Side-chain swaps in an antibody Fv against Shufflon protein B

The target is Shufflon protein B from Enterobacteriaceae: MSLFEMVAGNDACGKYIYSKAYCPTGKLLVSGGYILSKWTGGSGWNSPDLSMPSASENAWQIYTGGGVTGGTCMRSIAWCAKN

The starting Fv, numbered sequentially along each chain, is: VH: EVQLVQSGAEVKKPGASVKVSCKASGYTIKYFAIYWVRQAPGQGLEWIGEILALLNKKNFNEKFKSRATLTVDTSTSTAYLELSSLRSEDTAVYYCARVSDETYWGQGTLVTVSS VL: DIQMTQSPSSLSASVGDRVTITCKASQNIYESVAWFQQKPGKAPKGLIYSAKNLYSGVPSRFSGSGSGTDFTLTISSLQPEDFATYYCQQSDDLTTTFGQGTKVEIK

Here is the predicted structure of the unmutated complex.
Amino acid sequence: MSLFEMVAGNDACGKYIYSKAYCPTGKLLVSGGYILSKWTGGSGWNSPDLSMPSASENAWQIYTGGGVTGGTCMRSIAWCAKN
Amino acid sequence: EVQLVQSGAEVKKPGASVKVSCKASGYTIKYFAIYWVRQAPGQGLEWIGEILALLNKKNFNEKFKSRATLTVDTSTSTAYLELSSLRSEDTAVYYCARVSDETYWGQGTLVTVSS
Amino acid sequence: DIQMTQSPSSLSASVGDRVTITCKASQNIYESVAWFQQKPGKAPKGLIYSAKNLYSGVPSRFSGSGSGTDFTLTISSLQPEDFATYYCQQSDDLTTTFGQGTKVEIK
Repeated sequence: MSLFEMVAGNDACGKYIYSKAYCPTGKLLVSGGYILSKWTGGSGWNSPDLSMPSASENAWQIYTGGGVTGGTCMRSIAWCAKN
Repeated sequence: EVQLVQSGAEVKKPGASVKVSCKASGYTIKYFAIYWVRQAPGQGLEWIGEILALLNKKNFNEKFKSRATLTVDTSTSTAYLELSSLRSEDTAVYYCARVSDETYWGQGTLVTVSS
Repeated sequence: DIQMTQSPSSLSASVGDRVTITCKASQNIYESVAWFQQKPGKAPKGLIYSAKNLYSGVPSRFSGSGSGTDFTLTISSLQPEDFATYYCQQSDDLTTTFGQGTKVEIK
């Protein structure tokens, strides 16, 4: 098993949706981020309002912002390390 | 469980202000946007605005932008809508809601504006 | 502002009927549509978000479809508790608007 694993959360499309990337059993959250899984044009916001750990869930979480259109989807990304 | 509980009915005169409260329980209020929506008697739903307390980020329906104030007191887990310069057409039931991939609505607050 | 036009404004139906309600947006809103049910004197209840996803606890007889400008809420077999007013809502970018509503009545 690799010492590190990158986990993607659910697709969050449109505004005010959480995406959470949970580290698997046996690995602990080290860091996180997000990816744009869908973006169909140059106008709307393309970053989350909130990107932060959820330590109790061993997960990285993002929250899409009020300016994100339904044509934009984001996924939380967790970087997980073997315990 | 998540609940949104609103303040009681209000009767106001034209030109006054009203402040409606929305107390959230079962979650941490600052991490979710709160919508405010109203419904005049016999009419449909009308969005007033929204607030994300963590960032103090607000968006308004342009119709209300000059008269509406949205705040959140995180220490009491309570969101507030204040609407000033009231008119008779502001008579409505006012709702707070946490709406996205999960839906929670307050019970509504009737505000009556009459001379 | 983005306008949402619902049709029909009202309909009469019997228990067991298939009911279809449509919403048309004045511009492309992708899949940024939610559907709500409201009974008299009650707060709205969420049915569908992002055009086709059921909120938790919503019966599977409800479904949503569409993208771009044309959206549909379908009730596959109407039940007695489904007589209510239904609203679509768009929340594209910084704006949010509701359709004018569709009242579903007993025939």

All structures and binding changes here are computed predictions, not lab measurements.

The first design combines heavy-chain Ala33→Trp, Tyr35→Met, Glu50→Phe and Ser100→Tyr, and is flagged by the prediction as probably far looser than its parent, the starting Fv. In the parent, heavy-chain Ala33, Tyr35 and Glu50 gather around target Tyr16, with the glutamate hydrogen-bonding to it and forming a salt bridge with target Lys15. Heavy-chain Ser100 only grazes the target. The variant has no reliable pose, so lost polar bonds and crowding by the new rings are only plausible causes.

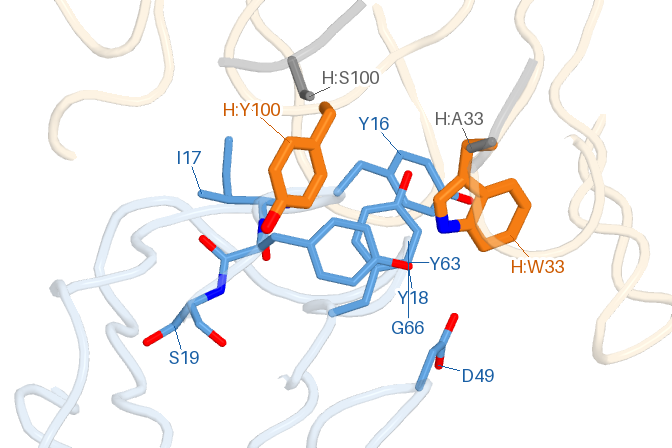
Heavy-chain Ser100→Tyr and Ala33→Trp are laid onto the parent's pose near target Tyr16, Ile17 and Tyr63, with old side chains gray, new ones orange and target residues blue. Throughout, dashed lines are the polar contacts of just the one model drawn; the text follows the consensus of the predictions, so the two can differ.

Pairing heavy-chain Leu52→Ile with light-chain Leu94→Phe is expected to weaken binding. Heavy-chain Leu52 rests against target Asp49 and Tyr63, while light-chain Leu94 brushes target Lys15, Trp45, Gly66 and Gly67. Isoleucine branches closer to the backbone and phenylalanine is bulkier, so either might fit poorly, but the new contacts are uncertain.

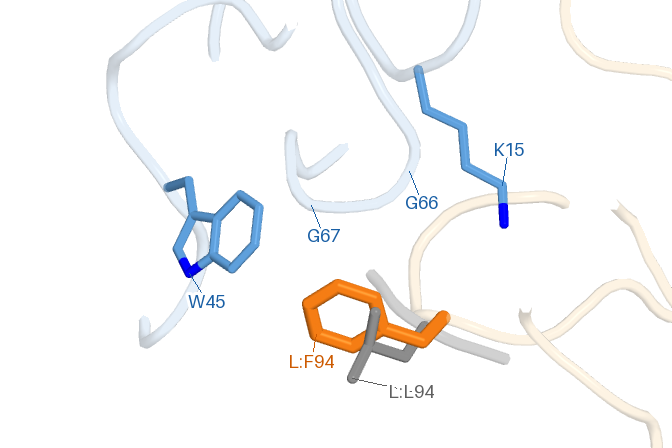
Light-chain Leu94→Phe is shown with target Lys15, Trp45, Gly66 and Gly67.

With the parent as the baseline, heavy-chain Leu52→Ile plus light-chain Tyr30→Leu sharply lowers predicted affinity. The light-chain tyrosine lies on target Gly70 and Gly71. Glycines leave their backbone exposed, offering a surface that a flat ring may cover better than leucine does. The variant cannot be placed confidently, however, and neither swap is tested alone.

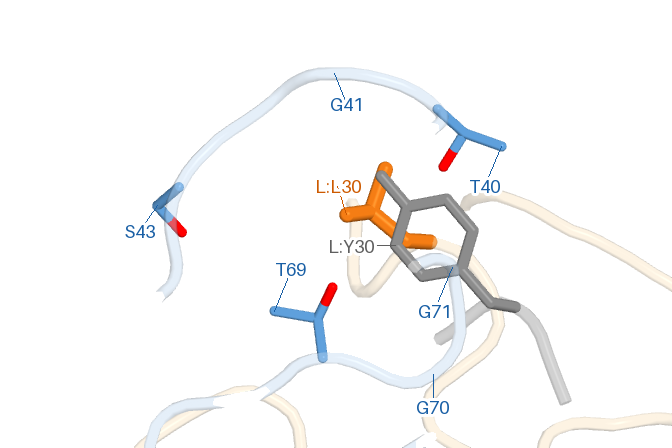
Light-chain Tyr30→Leu is shown near target Thr40, Gly70 and Gly71.

In our computational screen, heavy-chain Ala33→Met with light-chain Tyr30→Ser, Glu31→Leu and Leu94→Lys is predicted to weaken binding greatly. The ring over target Gly70 and Gly71 is again removed, and a long side chain replaces the alanine against target Tyr16. The other two positions make only glancing contact in the parent. Without a dependable structure, the loss cannot be assigned among the swaps.

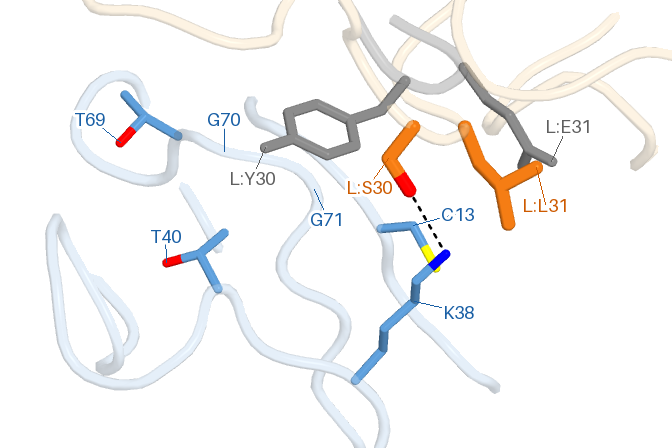
Light-chain Tyr30→Ser and Glu31→Leu appear near target Lys38, Thr40, Gly70 and Gly71.

With heavy-chain Tyr31→Phe and Ser100→Val, the binder is expected to bind much less tightly. The parent's tyrosine leans on target Leu50 and Met52 and hydrogen-bonds through its backbone to target Tyr18, while the serine hardly reaches target Tyr16 and Ile17. Phenylalanine could in principle keep the tyrosine's contacts, and no trustworthy new pose emerges, so the contacts do not explain this drop.

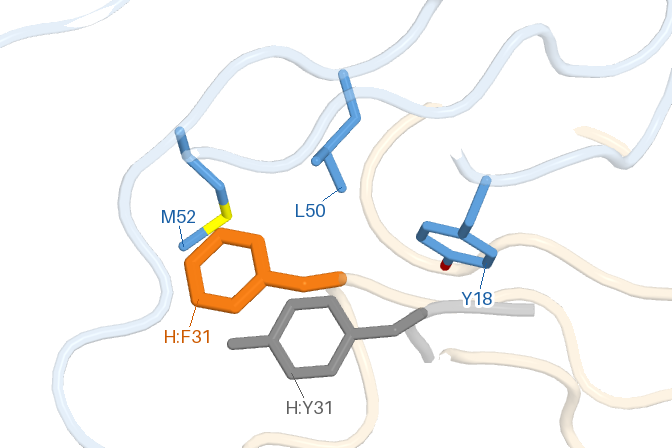
Heavy-chain Tyr31→Phe is shown with target Tyr18, Leu50 and Met52.

Heavy-chain Ala33→Val and Lys57→His, together with light-chain Leu94→Tyr and Thr96→Gln, give a design modelled as far looser than the parent. Heavy-chain Lys57 forms a salt bridge with target Asp49, which a shorter, mostly neutral histidine would struggle to keep. Light-chain Thr96 hydrogen-bonds to target Lys15. Disturbing either bond could matter, though the variant's placement is unresolved.

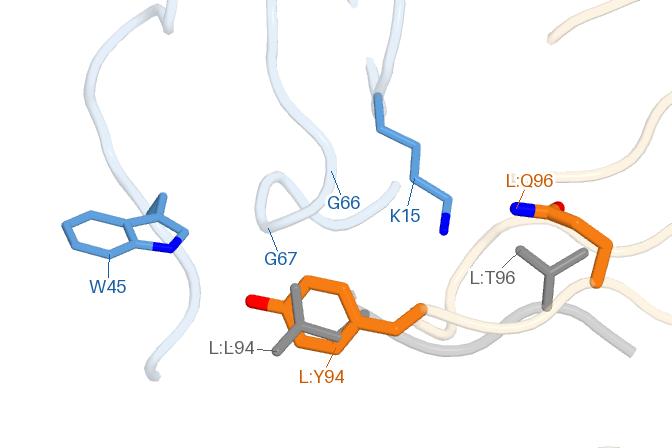
Light-chain Leu94→Tyr and Thr96→Gln appear with target Lys15, Trp45, Gly66 and Gly67.

Heavy-chain Glu50→Ala with light-chain Leu94→Val is expected to weaken binding substantially. Alanine cannot reproduce the glutamate's bonds to target Lys15 and Tyr16. Because the light-chain leucine makes so little contact, the missing carboxylate is the likelier cause, although there is no firm pose to confirm it.

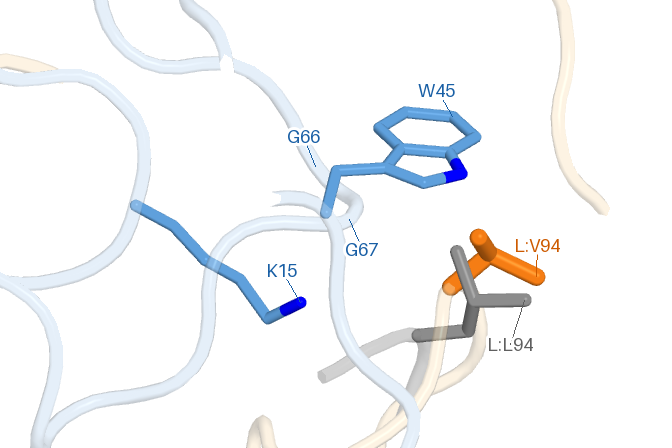
Light-chain Leu94→Val is shown with target Lys15, Trp45, Gly66 and Gly67.

Relative to the parent, heavy-chain Glu50→Val with light-chain Glu31→Arg greatly lowers computed affinity. Valine also lacks a polar group for target Lys15 and Tyr16, and the light-chain swap reverses a charge near target Gly70. The new contacts are unknown. Each replacement of heavy-chain Glu50 so far accompanies a large predicted loss, suggesting that its chemistry matters, though none comes alone.

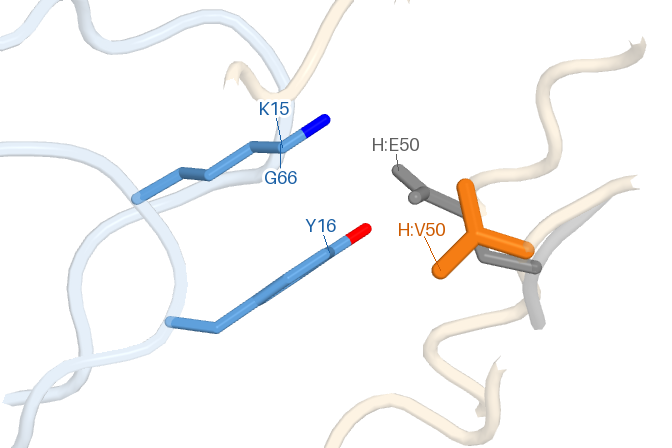
Heavy-chain Glu50→Val is laid onto the parent's pose beside target Lys15, Tyr16 and Gly66.

The screen predicts much weaker binding for heavy-chain Tyr31→Trp and Phe32→Leu with light-chain Ser32→Arg and Asp92→Gly. Both original heavy-chain residues engage target Tyr18. Light-chain Ser32 hydrogen-bonds to the backbone of target Gly70, and light-chain Asp92 sits against target Thr69. Changing side-chain sizes in both patches may spoil the fit, but no convincing complex is available to show how.

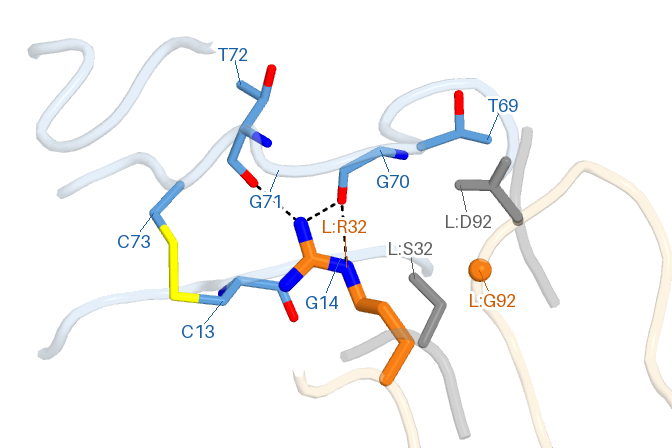
Light-chain Ser32→Arg and Asp92→Gly appear near target Thr69, Gly70 and Gly71.

With heavy-chain Tyr31→Phe and light-chain Ser32→Arg, Ser50→Thr and Asp93→Asn, the binder is expected to bind less tightly. Light-chain Ser50 only skims target Cys13, and light-chain Asp93 bonds to target Lys15 through backbone atoms that asparagine shares. Arginine may be too long for the serine's place beside target Gly70, but the pose is uncertain and the other swaps may contribute. The starting Fv remains the parent.

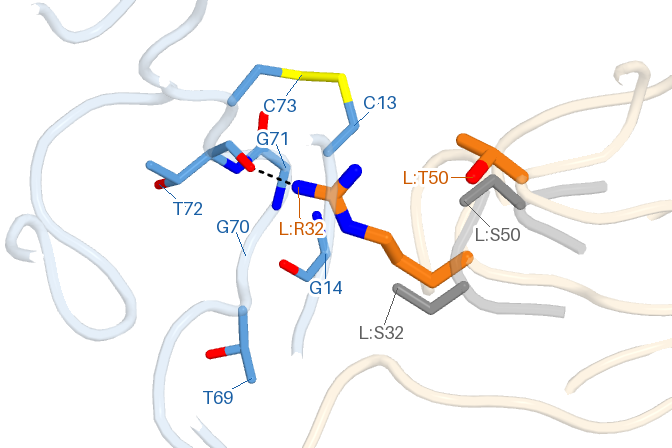
Light-chain Ser32→Arg and Ser50→Thr appear near target Cys13, Gly14, Gly70 and Gly71.

Heavy-chain Tyr31→Leu with Val99→Pro is flagged by the prediction as probably tighter than the parent. The leucine keeps the backbone hydrogen bond to target Tyr18 but gives up contact with target Leu50 and Met52. The proline settles against target Tyr16, whereas valine had no steady contact. Proline rings pair well with aromatic faces and may also steady this CDR-H3 loop, though neither swap is isolated.

Elsewhere, heavy-chain Leu54 picks up target Met52, and light-chain Glu31 gains a salt bridge with target Lys38. Light-chain Tyr30 trades target Gly70 and Gly71 for Thr40, and light-chain Asp92 leaves target Thr69. Both swaps are carried forward in the new parent.

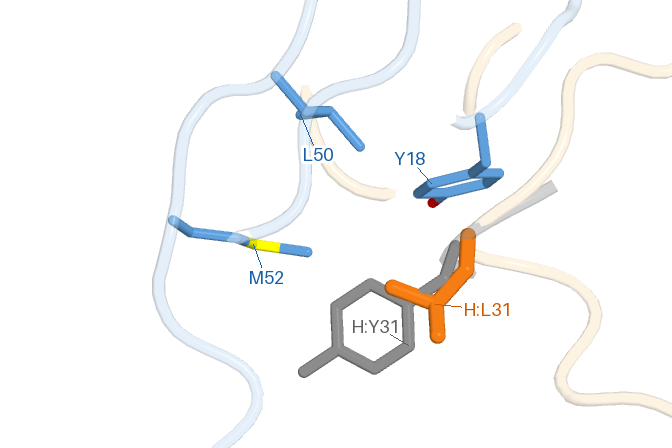
Heavy-chain Tyr31→Leu is shown with target Tyr18, Leu50 and Met52.

Heavy-chain Pro99→Val with light-chain Ser32→Asp, Asp92→Tyr and Leu94→Asp is expected to weaken binding severely. In this parent, light-chain Ser32 bonds to the backbone of target Gly70 and Gly71, light-chain Asp92 bonds to that of target Ser43 and Gly44, and light-chain Leu94 rests on target Trp45 and Gly67. Taking proline away from target Tyr16, or putting a charge against the tryptophan, could be costly. The variant has no reliable pose and is dropped.

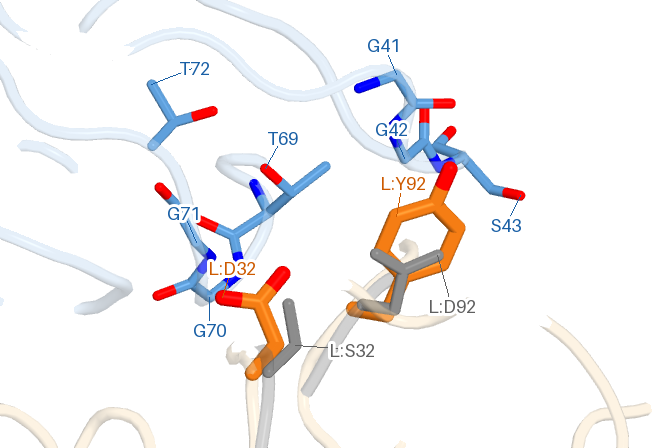
Light-chain Asp92→Tyr and Ser32→Asp are laid onto the parent's pose near target Ser43, Thr69, Gly70 and Gly71.

Against the same baseline, heavy-chain Ala33→Ile, Ser100→Gly and Asp101→Glu with light-chain Ser32→Asp raise predicted affinity. The isoleucine keeps alanine's contact with target Tyr16 and its backbone bond to target Tyr63, and adds packing against target Tyr63 and Gly65. The longer glutamate rests on target Ile17, which aspartate only grazed, while the glycine gives up serine's hydrogen bond to the backbone of target Tyr16.

Light-chain Asp32 keeps the bonds to target Gly70 and Gly71, though with less packing, and light-chain Asp92 loses its backbone bond to target Gly44. Fuller heavy-chain packing plausibly outweighs these losses, but no single swap can be credited. All four pass into the new parent.

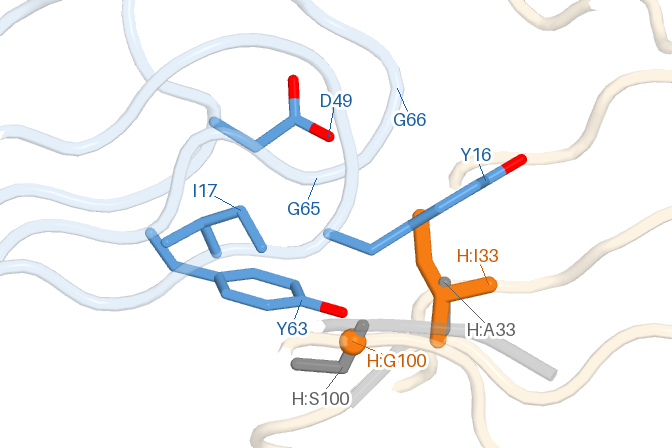
Heavy-chain Ala33→Ile and Ser100→Gly appear with target Tyr16, Ile17, Tyr63 and Gly65.

In the screen, heavy-chain Leu52→Phe with light-chain Asp92→Ala is predicted to leave binding about unchanged. Phenylalanine covers target Asp49, Leu50 and Tyr63, just as leucine does. The aspartate's bond to the backbone of target Gly70 gives way to one from alanine's backbone to target Thr69, and heavy-chain Leu55 loses contact with target Leu50. The exchange looks roughly even, and the parent is kept.

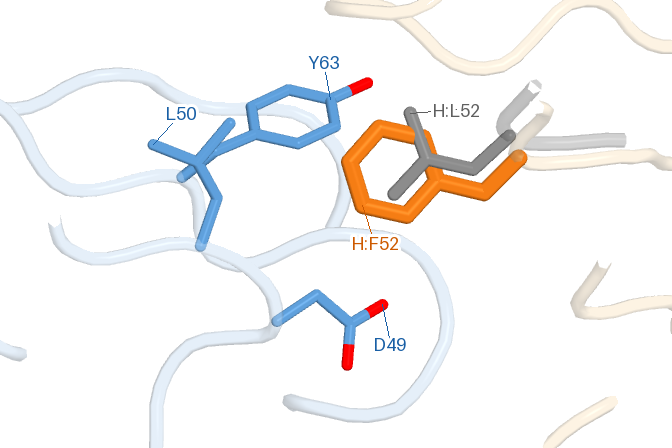
Heavy-chain Leu52→Phe is shown with target Asp49, Leu50 and Tyr63.

With heavy-chain Tyr35→Phe and Gly100→Asn plus light-chain Ser50→Asn and Thr95→Ser, the binder is expected to bind less tightly. The phenylalanine retains little of tyrosine's contact with target Tyr16, and light-chain Ser95 loses the backbone bond to target Lys15. Heavy-chain Asn100 stays as peripheral as glycine. Light-chain Asn50 gains a hydrogen bond to the backbone of target Cys13, apparently too little to compensate, and the swaps are not kept.

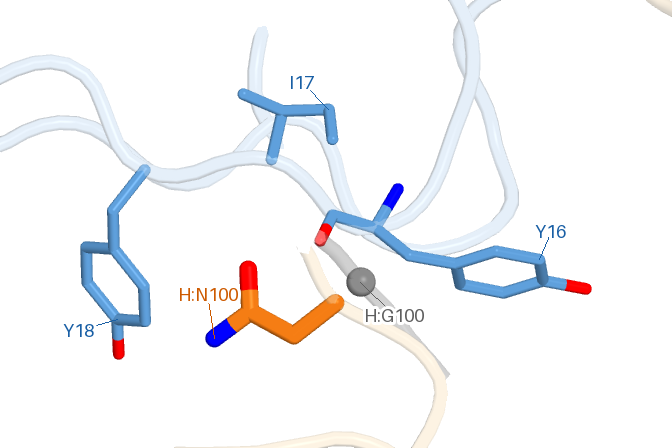
Heavy-chain Gly100→Asn is shown with target Tyr16, Ile17 and Tyr18.

The best design overall carries heavy-chain Tyr31→Leu, Ala33→Ile, Val99→Pro, Ser100→Gly and Asp101→Glu, plus light-chain Ser32→Asp. It has a confidently modelled interface and is predicted to bind far better than the start: VH: EVQLVQSGAEVKKPGASVKVSCKASGYTIKLFIIYWVRQAPGQGLEWIGEILALLNKKNFNEKFKSRATLTVDTSTSTAYLELSSLRSEDTAVYYCARPGEETYWGQGTLVTVSS VL: DIQMTQSPSSLSASVGDRVTITCKASQNIYEDVAWFQQKPGKAPKGLIYSAKNLYSGVPSRFSGSGSGTDFTLTISSLQPEDFATYYCQQSDDLTTTFGQGTKVEIK

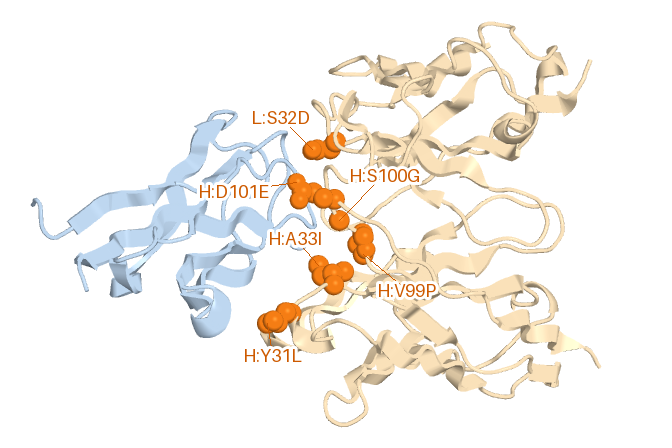
The final complex shows the target in pale blue and the binder in pale orange, with side chains that differ from the start as orange spheres.

The predictions favor a binder that surrounds target Tyr16 with heavy-chain Ile33, Tyr35, Pro99 and a hydrogen-bonding Glu50. Nearby, heavy-chain Leu31 and Phe32 engage target Tyr18, and heavy-chain Glu101 reaches target Ile17. Hydrophobic side chains at heavy-chain 52, 54 and 55 cover the patch around target Leu50, with leucine or phenylalanine apparently acceptable at 52. Salt bridges join heavy-chain Lys57 to target Asp49 and light-chain Glu31 to target Lys38. Target Gly70 and Gly71 appear to suit an aromatic ring at light-chain 30 and a short polar side chain at light-chain 32. Light-chain Leu94 meets target Trp45, while the backbone on either side of that leucine bonds to target Lys15.

The predictions disfavor designs with a nonpolar residue at heavy-chain 50, isoleucine at heavy-chain 52, arginine at light-chain 32 or no ring at light-chain 30. Every swap comes with others, so these preferences remain inferences from combinations.